Redesigning a nanobody against an Mrr domain protein

The target is a type IV restriction endonuclease Mrr domain-containing protein from Campylobacterales, and this sequence may be just one domain of it: MLFESDVISSVCDFLKNYDFEIVQQLNENQKGDDIIAINKNFKIYIEAKGETSSKKTSNRFGKEFNTSQKKVHVSQALYRAIKMKEENNSLSGIALPETNAHKSLIEPIKKTLNEIGIEVFWVDSYGTVRVENFSKIF

The starting binder is a nanobody: EVQLVESGGGLVQPGGSLRLSCAASDYPLSDFAMGWYRQAPGKGREFVAAISRRDFEVYADSVKGRFTISRDNSKNTVYLQMNSLRAEDTAVYYCAAMRYTRGFTQYWGQGTQVTVSS

A model of the two together, with the target as the first chain:
């Protein structure tokens, strides 16, 4: 079960292996984009969501989000990713735990995300990253 | 341990300019991505600009066209040129050195105050 910080760390490790330099990895005490990375050709902004609450002051700390919460989180990440793409004329993505629930939320909109250039980074429970339609970056 | 010292902050009128500097004496800054962050009272520390080890630049949208990050490796110094300053730019500005090895590590300076006020 992945905290948002686990998702962020896994994606940053993945990007480093593909000639990206990580220039921001957000922690709990900062505000802004979760991941900003750059290489010679691209700047990429990524918004990440975990599958459990990482807020230690929450009575839900470590508890898995329900389906409704996961839909809200995905919607928030998508809005932010689209905004970053609009403002920066850059690559944008979202990073999500590779769970059936998250895949079910993305599948109905997958063609649209591909058309508008929003990348989806899937992170499994081992920290392995898969990217939908990332071929034009690699 | 990277030791970073910011300078160049101060009081300036709206529309004015300041140049911030961030220097290190103990490690070559060319080995790091360098960044500027800012923190207004009661708010979280937010990204302003970064320059990669290969001198590729990235800016927060709120500062694009007004701020320029640069580095001079011969002086082991990174700069933030801030033009067309606005009241909302008022904050403590922090220099950061960033390295990704076995994880992301940030080293912070002490901060320098920038106040934009008529």
């Amino acid at each position: 079960m992945l905290f948002e910080s686990d998702v962020i760390s896994s994606v940053c490790d993945f990007l480093k292996n593909y000639d990206f330099e990580i220039v921001q990895q957000l922690n709990e005490n900062q505000k802004g984009d979760d991941i900003i990375a750059i290489n010679k050709n691209f700047k990429i902004y990524i918004e990440a969501k975990g599958e459990t609450s990482s807020k230690k002051t929450s009575n839900r700390f470590g508890k898995e989000f329900n389906t409704s919460q996961k839909k809200v989180h995905v919607s928030q990440a998508l809005y932010r990713a689209i905004k970053m793409k609009e403002e920066n004329n850059s690559l944008s993505g979202i990073a999500l735990p590779e769970t059936n629930a998250h895949k079910s939320l993305i599948e109905p909109i997958k063609k649209t995300l591909n058309e508008i250039g929003i990348e989806v980074f899937w992170v499994d429970s081992y920290g392995t990253v898969r990217v939908e339609n990332f071929s034009k970056i690699f | 341990e990277v030791q970073l010292v910011e300078s160049g902050g101060g009081l300036v009128q709206p529309g004015g300019s300041l140049r911030l500097s961030c220097a290190a004496s103990d490690y070559p800054l060319s080995d790091f991505a360098m960044g500027w962050y800012r923190q207004a009272p009661g708010k979280g520390r937010e990204f302003v600009a970064a320059i990669s080890r290969r001198d590729f630049e990235v800016y927060a949208d709120s500062v694009k066209g007004r701020f320029t990050i640069s580095r001079d490796n011969s002086k082991n110094t990174v700069y933030l040129q801030m033009n067309s300053l606005r009241a909302e730019d008022t904050a403590v500005y922090y220099c950061a050195a960033m390295r990704y090895t076995r994880g992301f590590t940030q080293y912070w300076g002490q901060g320098t105050q920038v106040t934009v006020s008529s």

The site centres on target strand residues E21 to Q25, I36, I38, K43 and Y45. Around them lie helix residues such as C12, D13, K16, K83 and E87, and loop residues such as Q30, K31 and K40. Numbering is sequential along each chain, with no antibody scheme. Nothing here is measured in a lab: every structure and every effect is a computed prediction. Each mutant is built on the running best and compared with it.

1. Does F104→L damage binding to the target? Prediction: it doesn't; binding improves. In the binder's CDR3, F104 lies along target I22, V23, Q24 and Q25. Leucine keeps these contacts and adds a backbone hydrogen bond to Q25, so a smaller nonpolar side chain seems able to serve here. In the binder's framework, Y37 trades its hydrogen bond with target Q24 for one with the V23 backbone. This mutant becomes the running best.

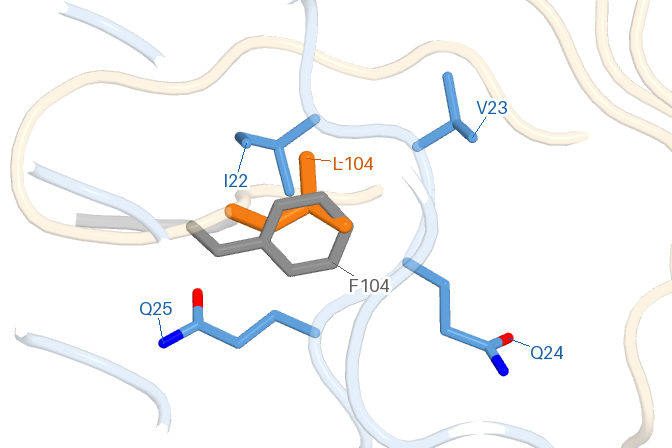
F104→L beside target I22 to Q25, with the old side chain gray, the new one orange and target residues blue. Each close-up shows one of several predicted models, with close polar atoms joined by dashes; the text follows the consensus of the predictions, so the two can differ.

2. Does F32→Y/F56→T/E57→A/L104→F reduce binding? Prediction: no, it increases it. In CDR1, Y32 grazes target E21, where phenylalanine had no steady contact. In CDR2, T56 keeps target I38 and exchanges N39 and K40 for K43, while A57 retains the backbone hydrogen bond to K43. Restoring F104 gives up the bond to Q25. Elsewhere, binder Y37 returns to Q24, F47 gains contacts with Q24 and the K31 backbone, and R54 loses its salt bridge to D19. No single replacement can take the credit, and all are carried into the new running best.

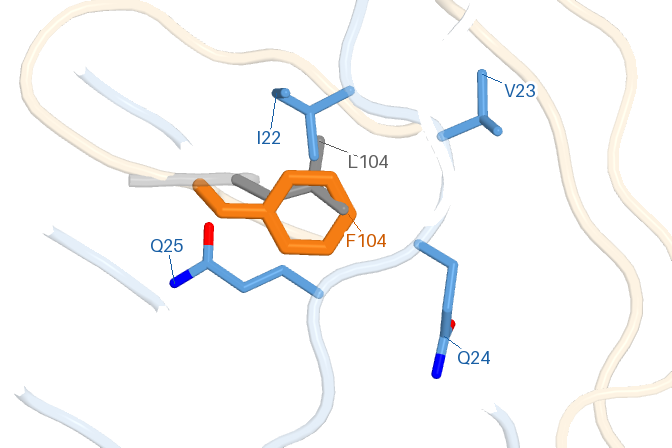
L104→F beside target I22, V23, Q24 and Q25.

3. After A33→R/R54→Y/T56→F/T101→Q, how well does this binder bind? Prediction: probably far less well than before. The model finds no reliable arrangement of the complex. Binder A33 and R54 only brush the target near E21, T56 rests against I38 and K43, and the backbone of T101 bonds to K16. Extra bulk may crowd this surface, although the starting design accommodates F56.

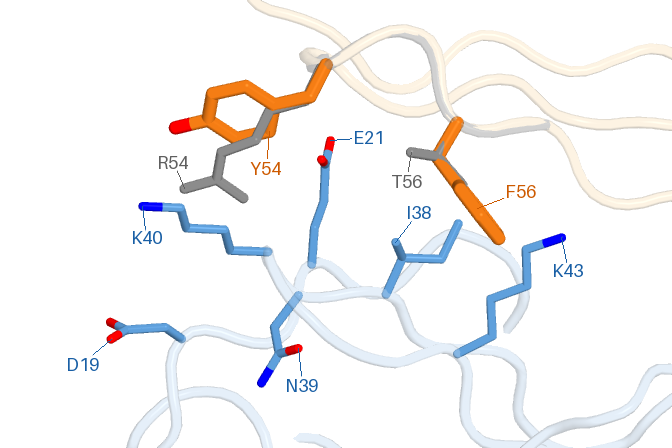
T56→F and R54→Y laid onto the earlier pose, near target D19, E21, I38, K40 and K43.

4. What's the verdict on S52→D/R54→H/A57→T/Q106→D? Prediction: unfavourable, with much weaker binding. The mutant cannot be placed with confidence. Binder S52 sits near target E21, so aspartate there could repel it, especially with R54's positive charge gone. The short D106 might also fail to reach target Q30, which Q106 hydrogen-bonds. Neither effect is isolated.

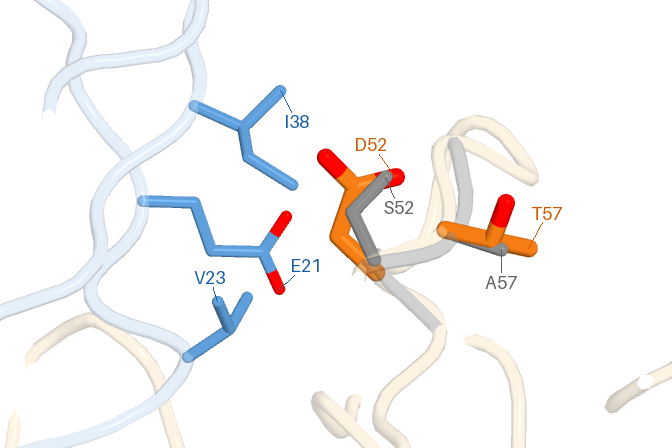
S52→D and A57→T laid onto the earlier pose, near target E21, V23 and I38.

5. Does F104→Q render the binder less effective? Prediction: yes, far less effective. This replacement alone leaves no dependable binding mode. Phenylalanine and leucine both cover target I22 to Q25, and polar glutamine is presumably a poor substitute for their greasy surface.

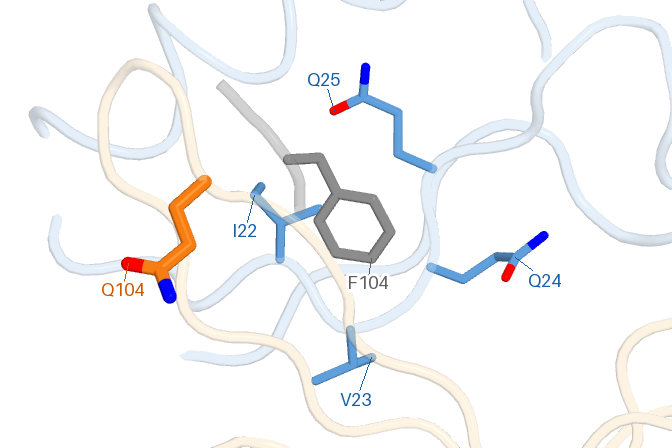
F104→Q laid onto the earlier pose, beside target I22 to Q25.

6. Is binding damaged by A50→V/R53→L/T56→S/T101→P? Prediction: it is; binding suffers badly. No convincing complex forms. In CDR2, R53 holds target E21 through a salt bridge, side-chain contact and a backbone hydrogen bond, and leucine cannot supply the charge. Valine also adds bulk where A50 meets target V23, and proline constrains CDR3 near K16, so the cause may be shared.

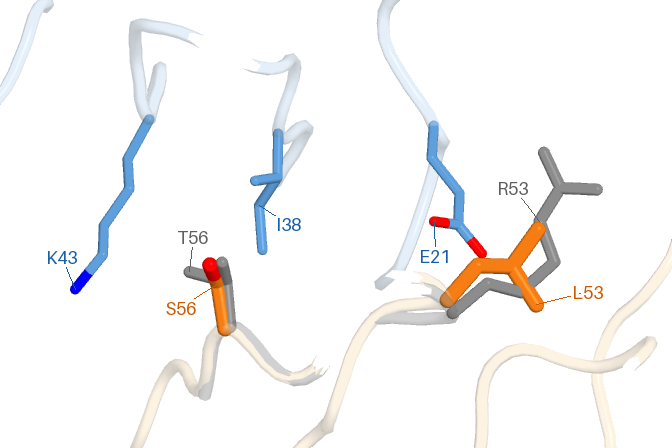
R53→L and T56→S laid onto the earlier pose, near target E21, I38 and K43.

7. Does A33→G/A50→V/S52→E/Y100→W reduce binding? Prediction: yes, it reduces it sharply. The binder's placement becomes uncertain. Its CDR3 residue Y100 nestles among target C12, D13, K16 and I22 and hydrogen-bonds to D13. Tryptophan is larger and lacks the hydroxyl, while E52 would bring an acid close to target E21. Either could matter, as could the other replacements.

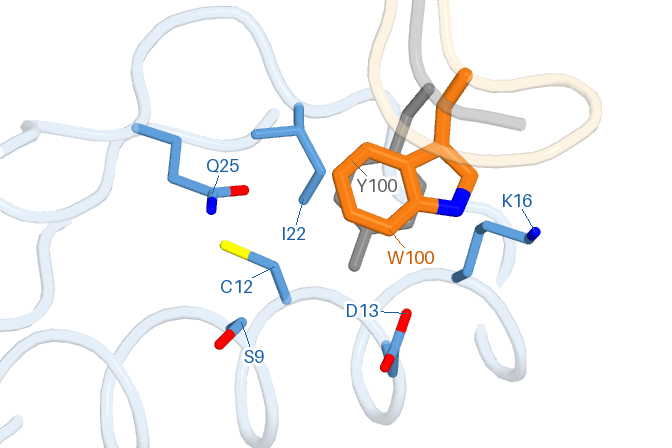
Y100→W laid onto the earlier pose, near target C12, D13, K16 and I22.

8. How well does the binder bind after A33→M/R53→E/T101→D/Q106→E? Prediction: probably much less well. There is no trustworthy structure to inspect. Reversing the charge at binder position 53 would turn the salt bridge with target E21 into a repulsion. That is a plausible cause, but the other replacements also alter residues facing target V23, K16 and Q30.

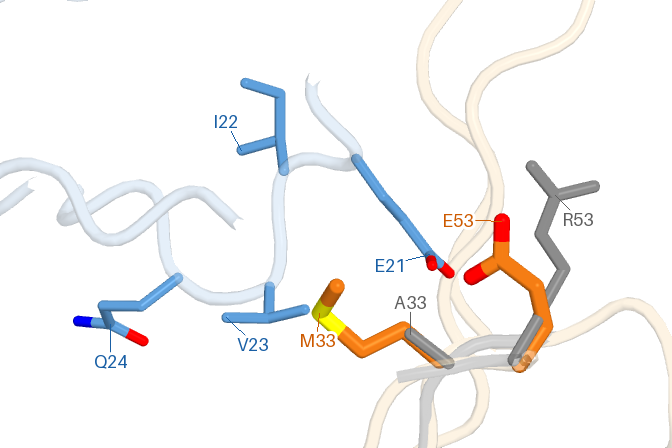
A33→M and R53→E laid onto the earlier pose, near target E21 to Q24.

9. What's the verdict on S52→G/A57→S/Y100→F/F104→Y? Prediction: unfavourable, with far weaker binding. Binder F100 still touches target C12, D13, K16 and I22, but the hydrogen bonds to D13 disappear. Y104 keeps the strand contacts and adds a bond to the V23 backbone. G52 loses its light touch on V23, S57 keeps the bond to K43, and F47 loses its bond to K31. The missing hydroxyl at 100 is a likely contributor, though it is not tested alone.

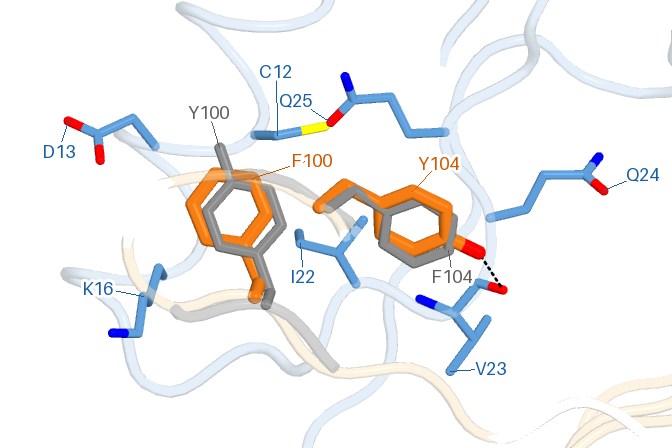
Y100→F and F104→Y beside target C12, D13, K16 and I22 to Q25.

10. Does Y100→L make the binder less effective? Prediction: yes, much less effective. With only this change, the model no longer settles on a complex. Leucine offers neither tyrosine's flat ring nor its hydroxyl, which suggests that nonpolar bulk is not enough beside target D13 and K16.

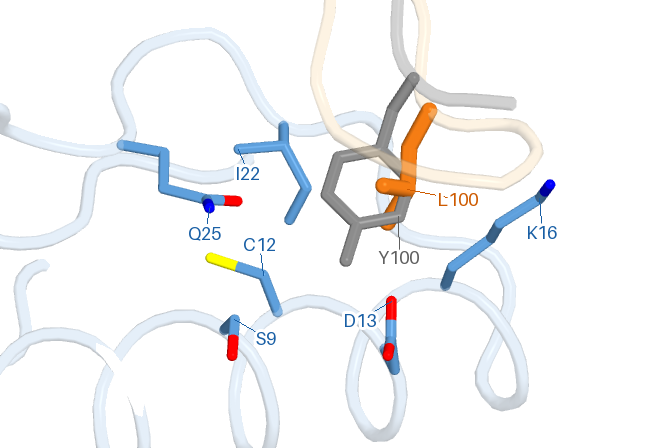
Y100→L near target C12, D13, K16 and I22.

11. Does S52→I/R53→H/R54→N/Y100→S damage binding? Prediction: it does; binding suffers greatly. The binder shifts on the target. S100 contacts only target K16, abandoning C12, D13 and I22. H53 hydrogen-bonds to E21 without a salt bridge, and N54 merely skims K40. I52 presses against E21, I38 and N39, but binder Y37 and F47 lose Q24. The new contacts apparently cannot offset these losses.

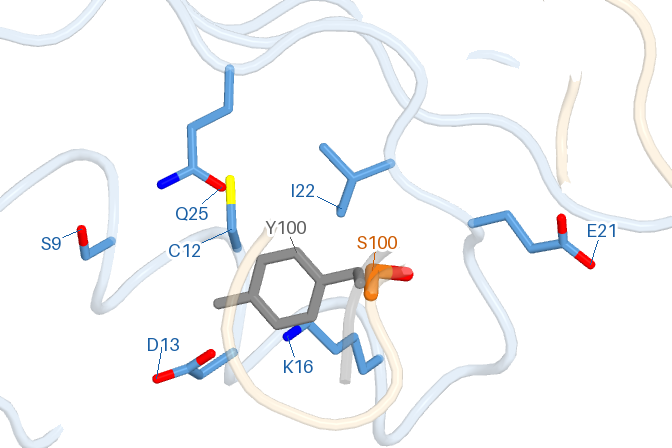
Y100→S near target C12, D13, K16 and I22.

12. Does A50→M reduce binding? Prediction: yes, by a large margin. No credible docking emerges. At the base of CDR2, A50 sets its methyl group against target V23. There is probably too little room for methionine, a reading consistent with the earlier mutants containing V50.

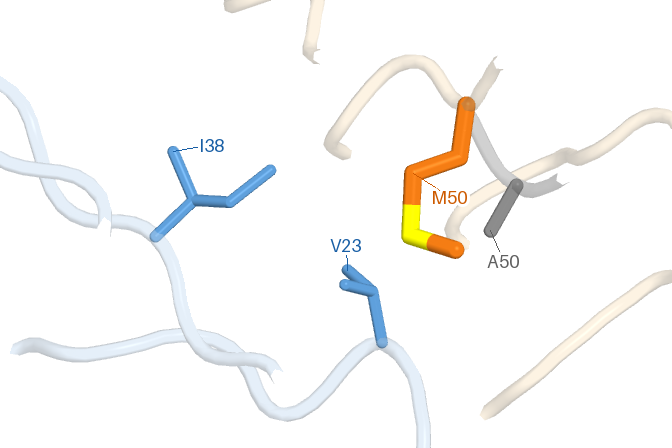
A50→M near target V23 and I38.

13. After A50→V/S52→Y/T56→I/Y100→M, how well does this binder bind? Prediction: probably far less well. The model is unsure where it sits. Binder positions 50, 52 and 56 all grow along the surface formed by target V23 and I38, while methionine removes the ring and hydroxyl beside D13. Crowding and lost hydrogen bonds may both contribute.

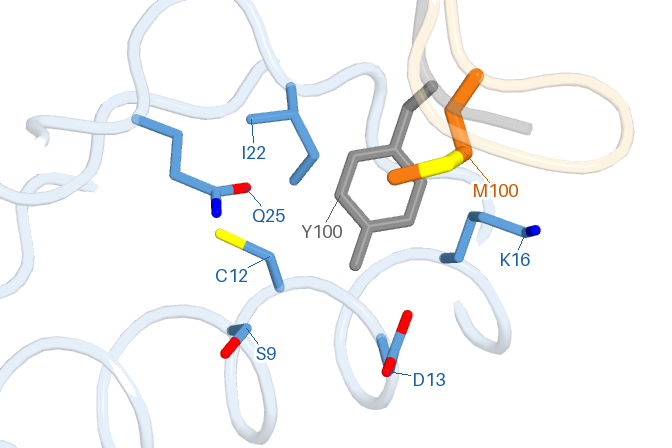
Y100→M laid onto the earlier pose, near target C12, D13, K16 and I22.

14. What's the verdict on T101→P? Prediction: unfavourable, with weaker binding. The backbone of binder T101 hydrogen-bonds to target K16, whereas P101 makes no lasting contact. Proline restricts the backbone and may stop CDR3 from presenting that bond. A new bond from binder K64 to the target E87 backbone does not appear to compensate.

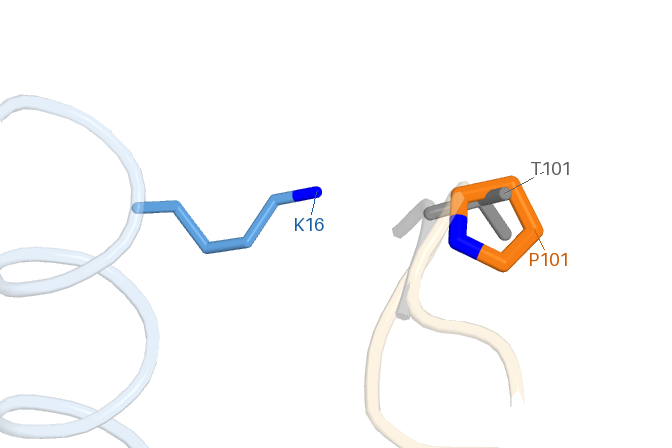
T101→P near target K16.

15. Does F104→R render the binder less effective? Prediction: yes, less effective. Arginine touches target Q25 and bonds to its backbone, but leaves I22, V23 and Q24. Binder A33, M98 and Y100 gain strand contacts, yet Y100 loses its bond to the D13 backbone and Q106 its bond to Q30. As with glutamine, giving up a nonpolar side chain here seems costly, though the predicted drop is smaller.

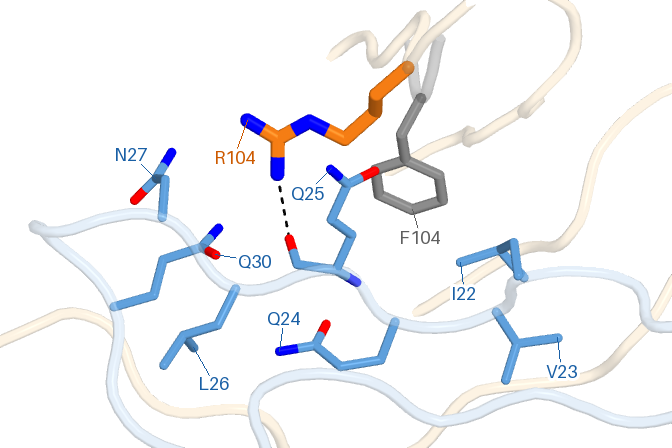
F104→R beside target I22 to Q25 and Q30.

16. Is binding damaged by V58→L? Prediction: it is; binding suffers. In CDR2, V58 fits against target I36, I38 and K43, but leucine keeps only K43. Neighbouring binder F47 loses Q24 and K31, although E46 gains a salt bridge to K31. Valine's compact branching probably suits the target isoleucines better than a longer side chain does.

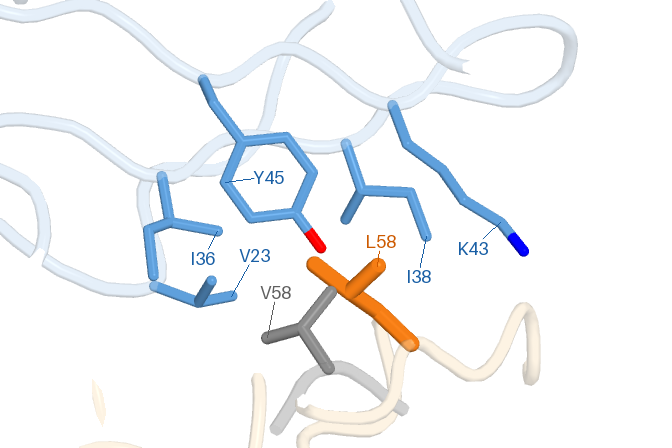
V58→L near target I36, I38, K43 and Y45.

17. Does Y32→P/S52→A/R53→K/T101→N reduce binding? Prediction: yes, it reduces it greatly. Binder P32 and A52 keep the faint contacts of their predecessors. K53 retains the backbone bond to target E21 but moves its salt bridge to D19. N101 loses K16, and F47 loses Q24. These changes may add up, but they do not clearly explain so large a fall.

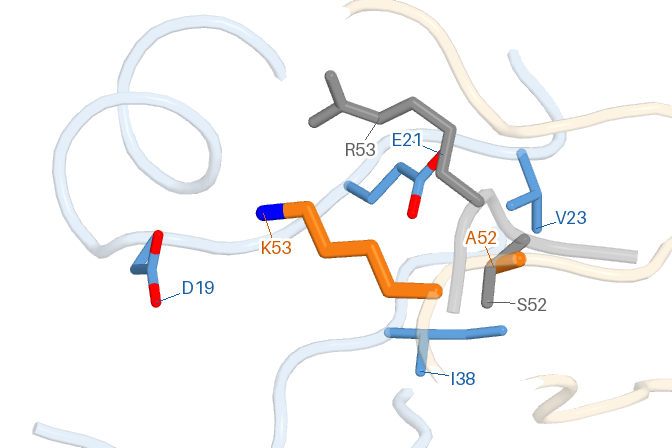
R53→K and S52→A near target D19, E21, V23 and I38.

The overall best is mutant 2, which differs from the start by F32→Y/F56→T/E57→A. It is predicted to bind far better than the starting design, with a confidently modelled interface: EVQLVESGGGLVQPGGSLRLSCAASDYPLSDYAMGWYRQAPGKGREFVAAISRRDTAVYADSVKGRFTISRDNSKNTVYLQMNSLRAEDTAVYYCAAMRYTRGFTQYWGQGTQVTVSS

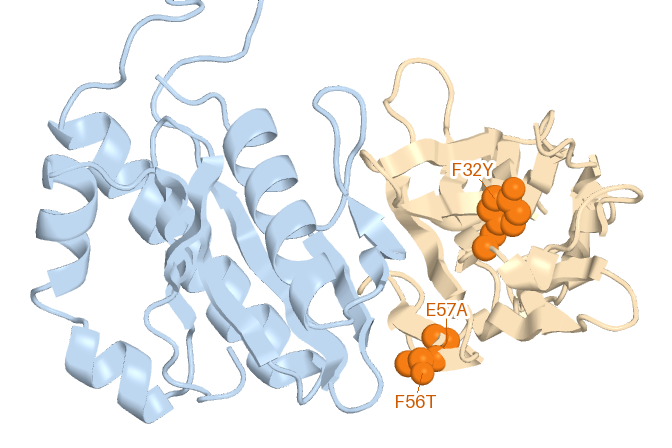
The final complex, with the target pale blue, the binder pale orange and side chains that differ from the start as orange spheres.

What does this target want from a binder? The predictions favour a CDR3 with tyrosine at 100, against target C12, D13, K16 and I22, and nonpolar phenylalanine or leucine at 104, along I22 to Q25. Threonine at 101 keeps a backbone bond to K16. In CDR2 they favour small alanine at 50 against V23, and valine at 58 against I36 and I38. Arginine at 53 pairs with E21, though it is only ever replaced in combination, and Y32, T56 and A57 are supported as a group. Binder Y37, R45 and F47 extend the interface to target Q24 and K31, and Q106 reaches Q30.

Single replacements argue against methionine at 50, leucine at 58 or 100, proline at 101, and glutamine or arginine at 104. With less certainty, the predictions also discourage acidic side chains facing target E21 and the loss of the hydroxyl at binder position 100.